Reworking a nanobody against a Blochmannia sulfurtransferase

The residue to know first on this target is a glutamate. It sits on a helix between greasy neighbors, a methionine and a phenylalanine on one side and a tyrosine immediately after it, so a binder here meets a negative charge set in a largely hydrophobic patch. The target is a sulfurtransferase from Blochmannia, and the chain shown may be one domain of it. The binder is a nanobody, numbered sequentially along the chain shown. Everything below, structures and outcomes alike, is computed; nothing has been measured in an assay.

Target sequence: MNQDKTNIITDLNGYLINTQDWNEKIAIKLAQSEGIILNSIHWKIIYFVRMFYQEYSMFPKIQTLINIIATQHNQKKGNSRYLIQLFPKKSVAQQIAKIAGLPKPKKCL
Starting nanobody sequence: EVQLVESGGGVVQPGGSLRLSCVASRIIRRLRMVAWYRQTPGNQRDWLATILSRGSKMYADSVKGRFTVSRDNAKNTVYLQMNSLRPEDTALYYCRDLKNDYWGQGTLVTVSS

Structure prediction before any mutation:
Amino acid sequence: MNQDKTNIITDLNGYLINTQDWNEKIAIKLAQSEGIILNSIHWKIIYFVRMFYQEYSMFPKIQTLINIIATQHNQKKGNSRYLIQLFPKKSVAQQIAKIAGLPKPKKCL
Amino acid sequence: EVQLVESGGGVVQPGGSLRLSCVASRIIRRLRMVAWYRQTPGNQRDWLATILSRGSKMYADSVKGRFTVSRDNAKNTVYLQMNSLRPEDTALYYCRDLKNDYWGQGTLVTVSS
Repeated sequence: MNQDKTNIITDLNGYLINTQDWNEKIAIKLAQSEGIILNSIHWKIIYFVRMFYQEYSMFPKIQTLINIIATQHNQKKGNSRYLIQLFPKKSVAQQIAKIAGLPKPKKCL
Repeated sequence: EVQLVESGGGVVQPGGSLRLSCVASRIIRRLRMVAWYRQTPGNQRDWLATILSRGSKMYADSVKGRFTVSRDNAKNTVYLQMNSLRPEDTALYYCRDLKNDYWGQGTLVTVSS
């Protein structure tokens, strides 16, 4: 429950209706509705997926997200769990897309 | 077979500059998403910068303002311009094709007085 004078307009599933309305204040409120307090690693992921969507009109594959947060080659399983800890609800991709103000992921790149 | 080749490493004094290159082999028709990393002995590889197909860029805080990533799509090459180098920038530098998950073999940068 977030009292917000910026009039955030989302669909019934929490996705921002107009991606162009997105800003950091909106992202913080969307994250709060997902039970997340954004830290620097969250922001790195959020800005990457927004940049990626800007160029490709698609959500990146989860493995791509793991690759940008991983610091060790071939550390796949540990980094997957770290991503889930950062975005713990049902679909990591959907949770990230909501907070980043992007459409619901259908096909990933 | 080697899909990515880094070059441009060397020995430089503190405050100096180097430009690294990441060149794709013919197996990679077009580099799309390329990231730079570095690694010191006994440590994990640290992400430094990412560049996308149309030039969108993102940097780690540790190098923002000193390093610039760029691309020349005609040469299928990505560059890392490193300015104001410090001894702590001494490392093995790698490029990575994020789409195909290919790594280069690395190029050594040594910053010493």

The glutamate is the target's Glu55, flanked by Met51, Phe52 and Tyr56. In the starting model, the binder's CDR2 supplies most of the contacts to it, through Leu52, Ser53, Arg54 and Ser56. CDR1 adds Met33 against the target's Phe52 and Tyr56, while framework residues and CDR3 reach toward the target's Asn67 and Thr71. Each mutant below is built on the working design, meaning the best one so far.

The first mutant carries p.Leu98Lys and p.Lys99Arg, both in CDR3. Leu98 lightly touches the target's Thr64, Asn67 and Ile68; Lys99 grazes its Leu109. After these edits, the binder is predicted to show a large loss in affinity relative to the working design, which stays as it is. The model offers no reliable placement for either new side chain. A likely reason is that a charged lysine replaces a greasy leucine near Ile68, though the pair cannot be separated here.

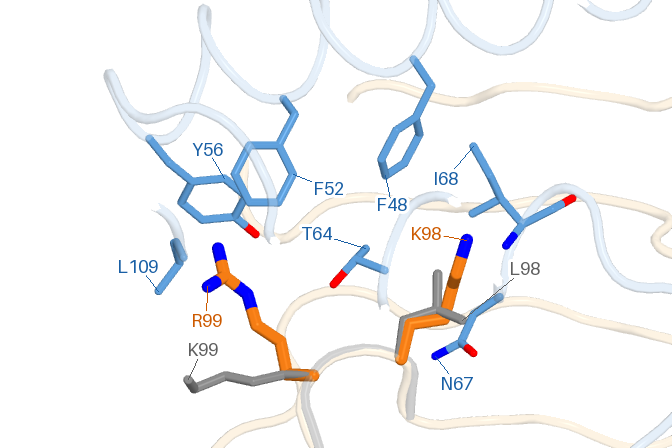
Close-up of p.Leu98Lys and p.Lys99Arg laid onto the earlier design's pose, with old side chains gray, new ones orange, and target residues including Thr64, Asn67, Ile68 and Leu109 blue. Each close-up shows one of several predicted models, with close polar atoms joined by dashes; the text counts only contacts that most of the models share.

The next mutant has p.Leu98Arg alone, replacing the same leucine and its light contacts with the target's Thr64, Asn67 and Ile68. Predicted effect: strongly unfavorable for binding. The working design is kept. Again the new contacts cannot be read with confidence, but this single edit shows that arginine at 98 is costly by itself in the model, plausibly because its charge suits the site less well than a hydrophobic side chain.

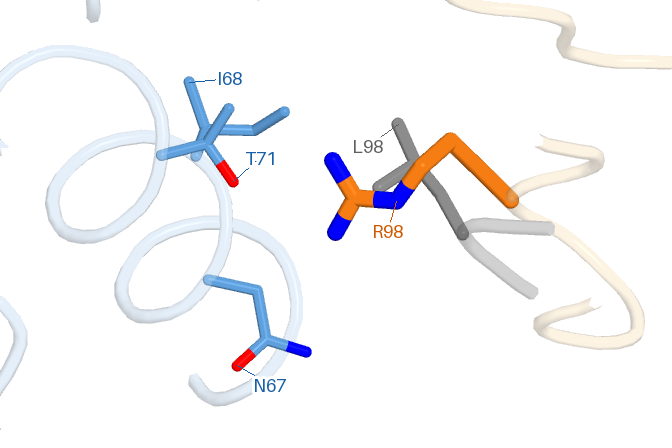
Close-up of p.Leu98Arg near the target's Asn67, Ile68 and Thr71.

Now p.Leu98Arg is joined by p.Ser53Tyr in CDR2. Ser53 hydrogen-bonds through its backbone to the target's Glu55, and its side chain bonds to and rests against Tyr56. The computed verdict on this mutant is severely detrimental, and the working design stands. No dependable contacts emerge at either position. Since p.Leu98Arg is already predicted to be very harmful alone, the result says little about tyrosine at 53.

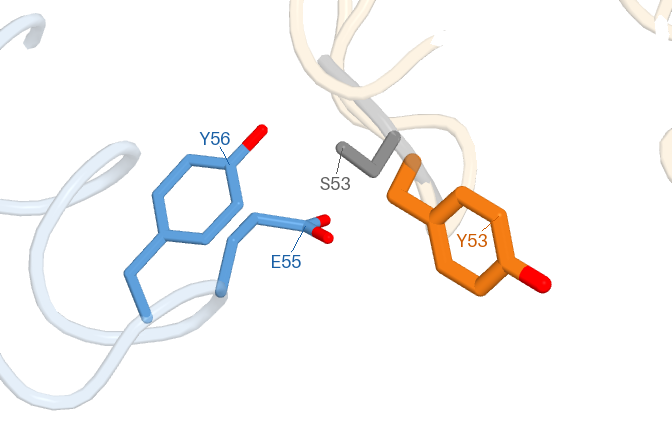
Close-up of p.Ser53Tyr beside the target's Glu55 and Tyr56.

Another mutant pairs p.Ser53Ala with p.Asp101Leu. Ser53 has the contacts just described, and Asp101, in CDR3, lightly touches the target's Asn67. For this mutant, the predicted strength of binding shrinks, and the working design is unchanged. The modelled position of both new residues is uncertain. Each edit removes a polar side chain, which may be part of the cost, but the two are not told apart.

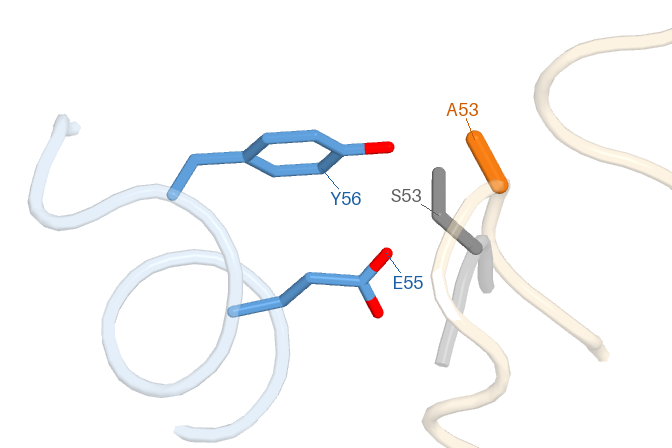
Close-up of p.Ser53Ala beside the target's Glu55 and Tyr56.

Next come p.Arg32Lys in CDR1 and p.Ser56Tyr in CDR2. Arg32 only brushes the target's Tyr56. Ser56 sits against Met51 and hydrogen-bonds to Glu55 through both backbone and side chain. After these edits, the binder is expected to show a large loss in affinity, and the working design remains in place. The model finds no trustworthy arrangement for either residue. Since lysine keeps the positive charge at 32, the bulk of tyrosine at 56 is one suspect, but not an isolated one.

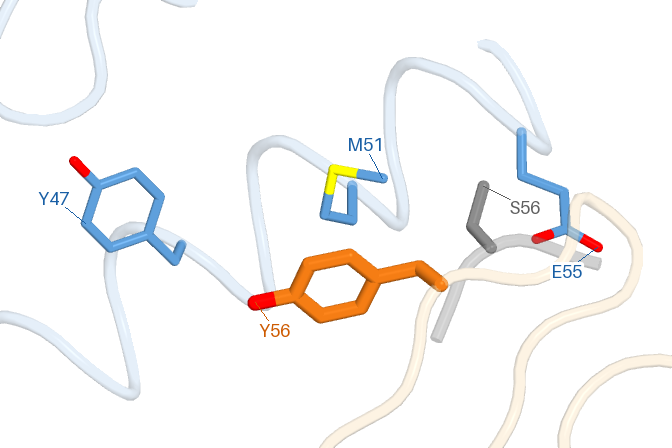
Close-up of p.Ser56Tyr near the target's Tyr47, Met51 and Glu55.

The mutant with p.Ser53Ala and p.Ser56Ala trims both CDR2 serines that hydrogen-bond around the target's Glu55 and Tyr56. Predicted effect: unfavorable for binding, so the working design carries on. Ala53 keeps its backbone bond to Glu55 but loses the side-chain bond to Tyr56. Ala56 still rests on Met51 but loses both bonds to Glu55. Meanwhile, the binder's Met58 gains contact with the target's Tyr47. The likely cost is lost polar contact, shared between the edits.

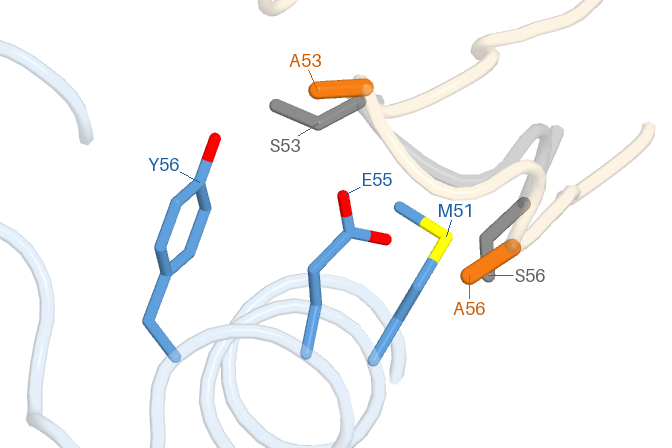
Close-up of p.Ser53Ala and p.Ser56Ala near the target's Met51, Glu55 and Tyr56.

Two neighbors in CDR2 change next: p.Gly55His and p.Ser56Arg. Gly55 lightly touches the target's Glu55, while Ser56 contacts Met51 and bonds to that same glutamate. The mutant is computed to be severely detrimental, and the working design holds. The contacts of both new residues are unresolved. Histidine puts a sizable side chain where there was none, which may disturb the loop, but this mutant alone cannot assign the loss.

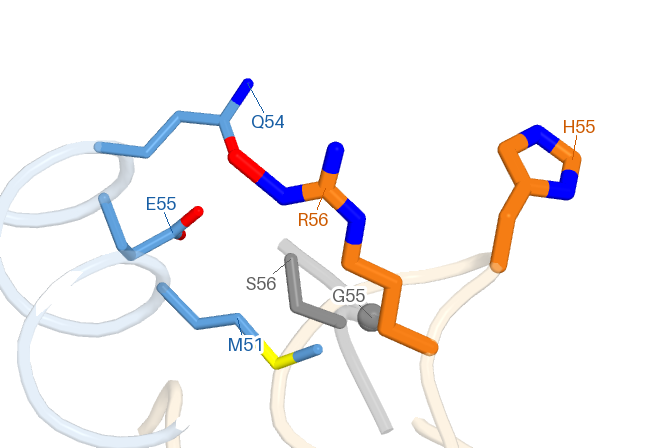
Close-up of p.Gly55His and p.Ser56Arg near the target's Met51, Gln54 and Glu55.

In CDR1, p.Met33Ser replaces a methionine that lies against the target's Phe52 and Tyr56. For this mutant, the predicted strength of binding shrinks sharply, and the working design is retained. The model does not place the serine reliably. The edit stands alone, so the loss belongs to it: a small polar side chain probably cannot replace methionine's hydrophobic contact with two aromatic residues.

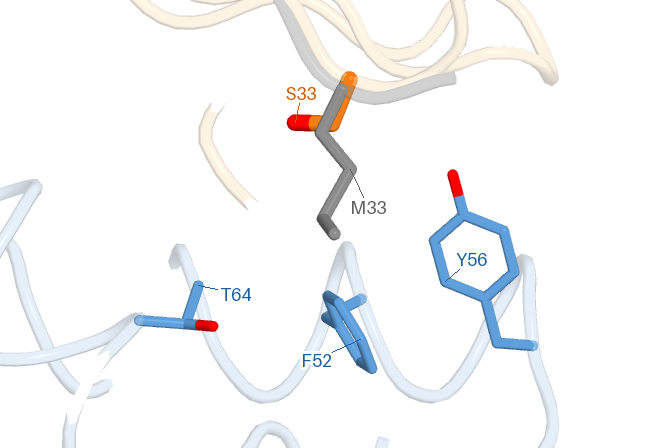
Close-up of p.Met33Ser laid onto the earlier design's pose, with the target's Phe52, Tyr56 and Thr64.

The CDR2 edit p.Leu52Tyr replaces a leucine that touches the target's Met51 and Glu55. After it, the binder is predicted to show a loss in affinity, and the working design stays. Tyr52 keeps both contacts and adds a hydrogen bond to Gln54, but the whole pose shifts. The binder's Arg32 gains contact with Glu55, while Ser53 loses its bond to Tyr56 and Arg54 loses its contacts with Glu55. The larger aromatic side chain may force that exchange, which looks unprofitable overall.

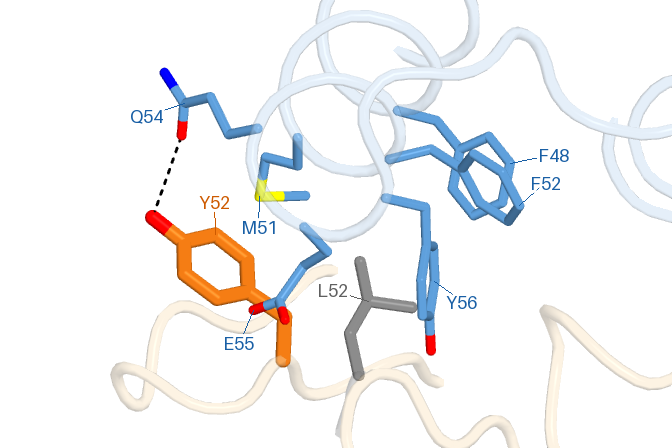
Close-up of p.Leu52Tyr near the target's Phe48, Met51, Phe52, Gln54, Glu55 and Tyr56.

A further mutant combines p.Arg54Leu with p.Asp101Arg. Arg54 rests on the target's Glu55 and bonds to it through its backbone; Asp101 grazes Asn67. Predicted effect: neutral for binding, and the edits are not carried forward. Leu54 keeps both kinds of contact, Arg101 now grazes the target's Lys76, and the binder's Leu98 gains a backbone bond to Asn67. The backbone bond at 54 does not depend on arginine's charge, which may explain the tolerance there.

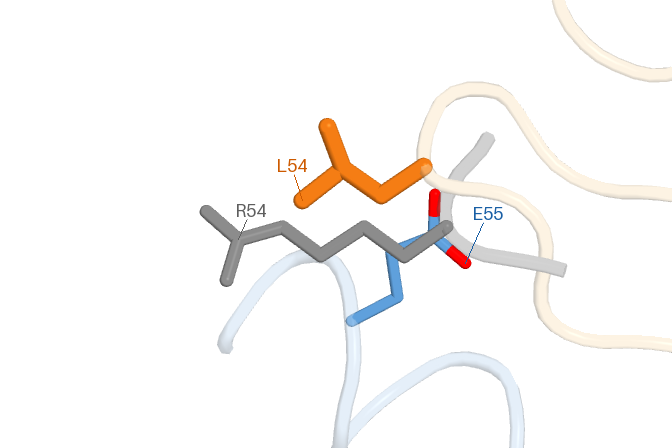
Close-up of p.Arg54Leu beside the target's Glu55.

The next mutant brings p.Ser56Arg together with p.Asn100His. Ser56 touches the target's Met51 and bonds to Glu55; Asn100, in CDR3, has no steady contact with the target. The computed verdict is beneficial, and this mutant becomes the working design. Arg56 now spans Met51, Gln54 and Glu55 and forms a salt bridge with the glutamate, while Ser53 gains a backbone bond to Tyr56. Opposite charges offer a natural reason. His100 still makes no steady contact, and its share is unknown.

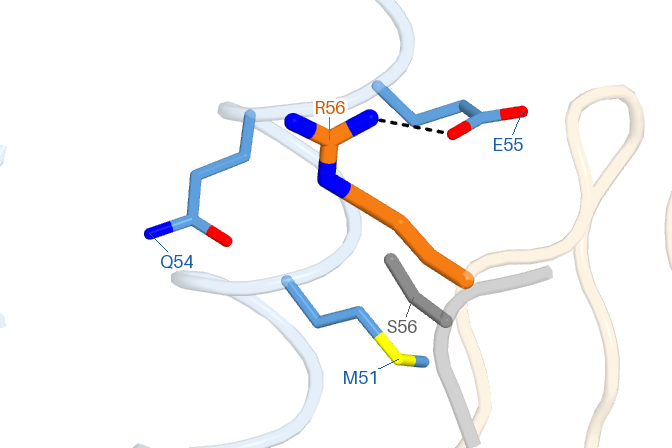
Close-up of p.Ser56Arg near the target's Met51, Gln54 and Glu55.

On that background, p.Arg56His replaces the arginine that holds the salt bridge to the target's Glu55. For this mutant, the predicted strength of binding shrinks sharply, so Arg56 stays. His56 touches the same three residues and hydrogen-bonds to Gln54 and Glu55, but the salt bridge is gone. Histidine is mostly uncharged at neutral pH, so the lost charge pairing is the likeliest cause.

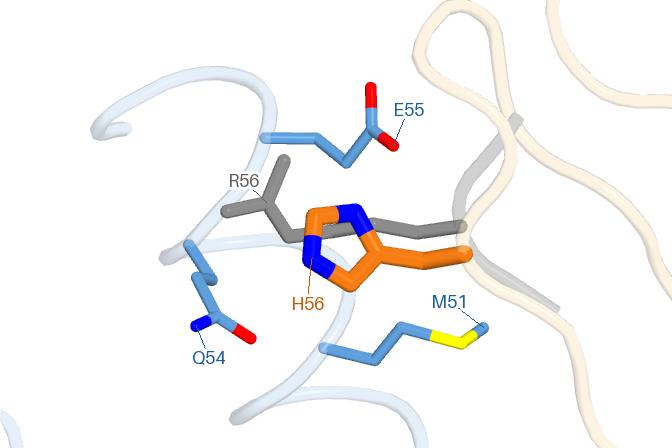
Close-up of p.Arg56His near the target's Met51, Gln54 and Glu55.

Position 52 changes again, now with p.Leu52Asn. In the working design, Leu52 touches the target's Met51, Glu55 and Tyr56. After the edit, the binder is predicted to show a gain in affinity, and this mutant becomes the working design. Asn52 keeps only Met51, but the pose shifts and the binder's Arg32 now bonds and salt-bridges to Glu55. Contacts from Tyr37, Gln44 and Ser53 are given up. A smaller side chain at 52 may make room for that charge pairing.

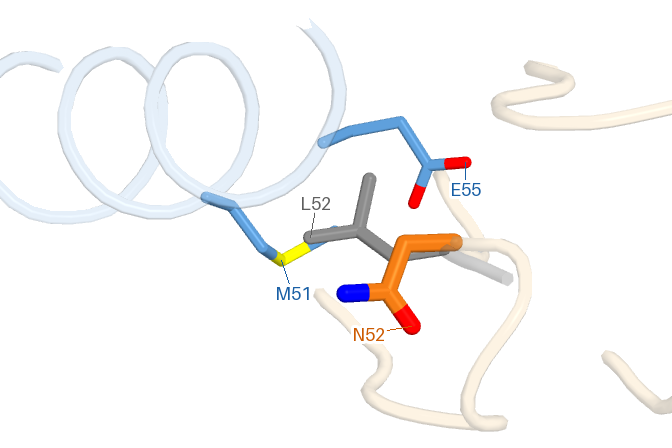
Close-up of p.Leu52Asn near the target's Met51 and Glu55, with the old binder laid onto the new pose.

Late in CDR2, p.Lys57Thr and p.Tyr59Glu arrive together. Lys57 has no steady contact with the target, and Tyr59 bonds through its backbone to Lys44. Predicted effect: favorable for binding, and both edits join the working design. Thr57 lightly touches Met51, and Glu59 keeps the backbone bond. Elsewhere, the binder's Trp47, Thr50 and Asp61 gain contacts with Asn67, Phe48 and Gln72, while Gln44 loses a bond to Gln75. Glutamate's negative charge near Lys44 may help, but neither edit is isolated.

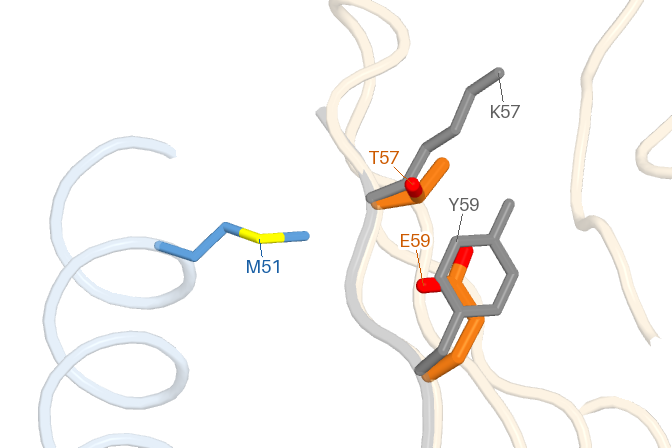
Close-up of p.Lys57Thr and p.Tyr59Glu, with the target's Met51.

The edit p.Thr57Asn then tests the same position alone, where Thr57 only grazes the target's Met51. The computed verdict is detrimental, and Thr57 stays. Asn57 grazes Met51 just as before. The losses lie in the framework, where Gln44, Trp47 and Asp61 give up contacts with Lys76, Asn67 and Gln72. Why so modest a swap would reach that far is not clear from the contacts.

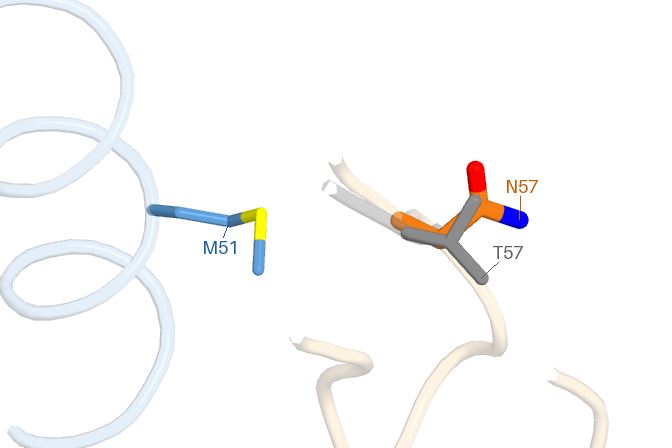
Close-up of p.Thr57Asn near the target's Met51.

Another mutant restores two starting residues through p.Asn52Leu and p.Arg56Ser. In the working design, Asn52 sits on the target's Met51, and Arg56 now only brushes Met51 and Gln54. For this mutant, the predicted strength of binding falls steeply, and the working design is kept. Leu52 regains Glu55 and Tyr56, and Ser56 bonds to Glu55, but the pose shifts and Arg32 loses all its contacts with that glutamate. That lost charge pairing is a plausible cause, with the two edits inseparable.

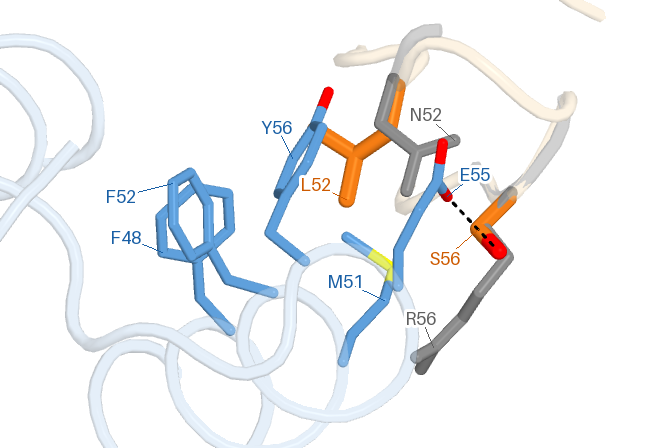
Close-up of p.Asn52Leu and p.Arg56Ser near the target's Phe48, Met51, Phe52, Glu55 and Tyr56, with the old binder laid onto the new pose.

Finally, p.Ser53Thr changes a serine that now bonds to the target's Glu55 through both backbone and side chain. After it, the binder is predicted to show parity in affinity with the working design, so serine is kept. Thr53 preserves both bonds, and the binder's Asn43 gains contact with Lys76. Both residues carry a hydroxyl group, which fits the even result.

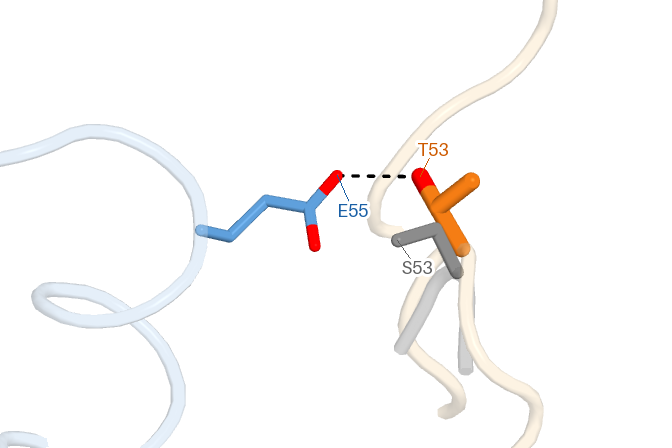
Close-up of p.Ser53Thr beside the target's Glu55.

The best design overall is therefore the one carrying p.Leu52Asn, p.Ser56Arg, p.Lys57Thr, p.Tyr59Glu and p.Asn100His. It is predicted to bind far better than the start.

Final nanobody sequence: EVQLVESGGGVVQPGGSLRLSCVASRIIRRLRMVAWYRQTPGNQRDWLATINSRGRTMEADSVKGRFTVSRDNAKNTVYLQMNSLRPEDTALYYCRDLKHDYWGQGTLVTVSS

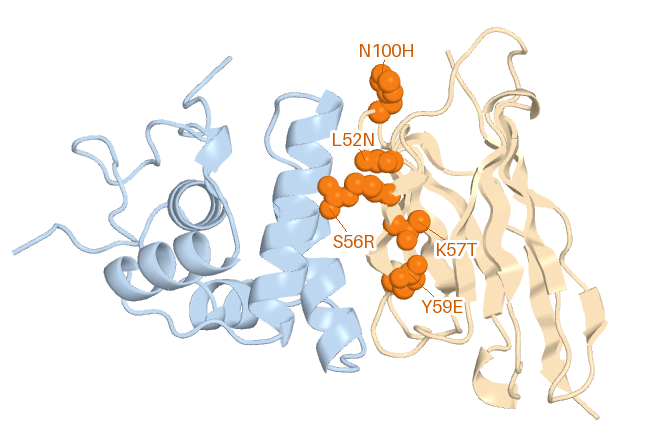
The whole final complex, with the target pale blue, the binder pale orange, and the side chains that differ from the start shown as orange spheres.

For the next binder, the predictions favor answering the target's Glu55 with positive charge and hydrogen bonds. In the final model, Arg32 pairs with it while Ser53 bonds to it. Arginine at 56 is favored over histidine, tested when Arg56 held that salt bridge; after the pose shift it touches the target only lightly, so its present role is less certain. At 53, serine and threonine look equivalent. Alanine appears only in weaker pairs, and tyrosine remains unjudged.

Around that charge, the site wants hydrophobic side chains. Met33 covers the target's Met51, Phe52 and Tyr56, and serine there is costly. Leu98 faces Phe48 and Phe52, and the predictions advise against arginine there, and probably lysine. Met58 and Trp47, never edited, also line this surface. At 52, small and polar asparagine is favored over leucine in the Arg56 background, while tyrosine did poorly in the starting one.

At the edge, the target's lysines invite negative charge: Asp61 pairs with Lys44 and Asp101 with Lys61 in the final model, though neither pairing is tested there. Glu59 may help near Lys44, but it arrived with Thr57. Threonine at 57 is favored over asparagine for reasons the contacts leave open. Leaving Gly55 alone is prudent rather than proven, and the contribution of His100 is unknown.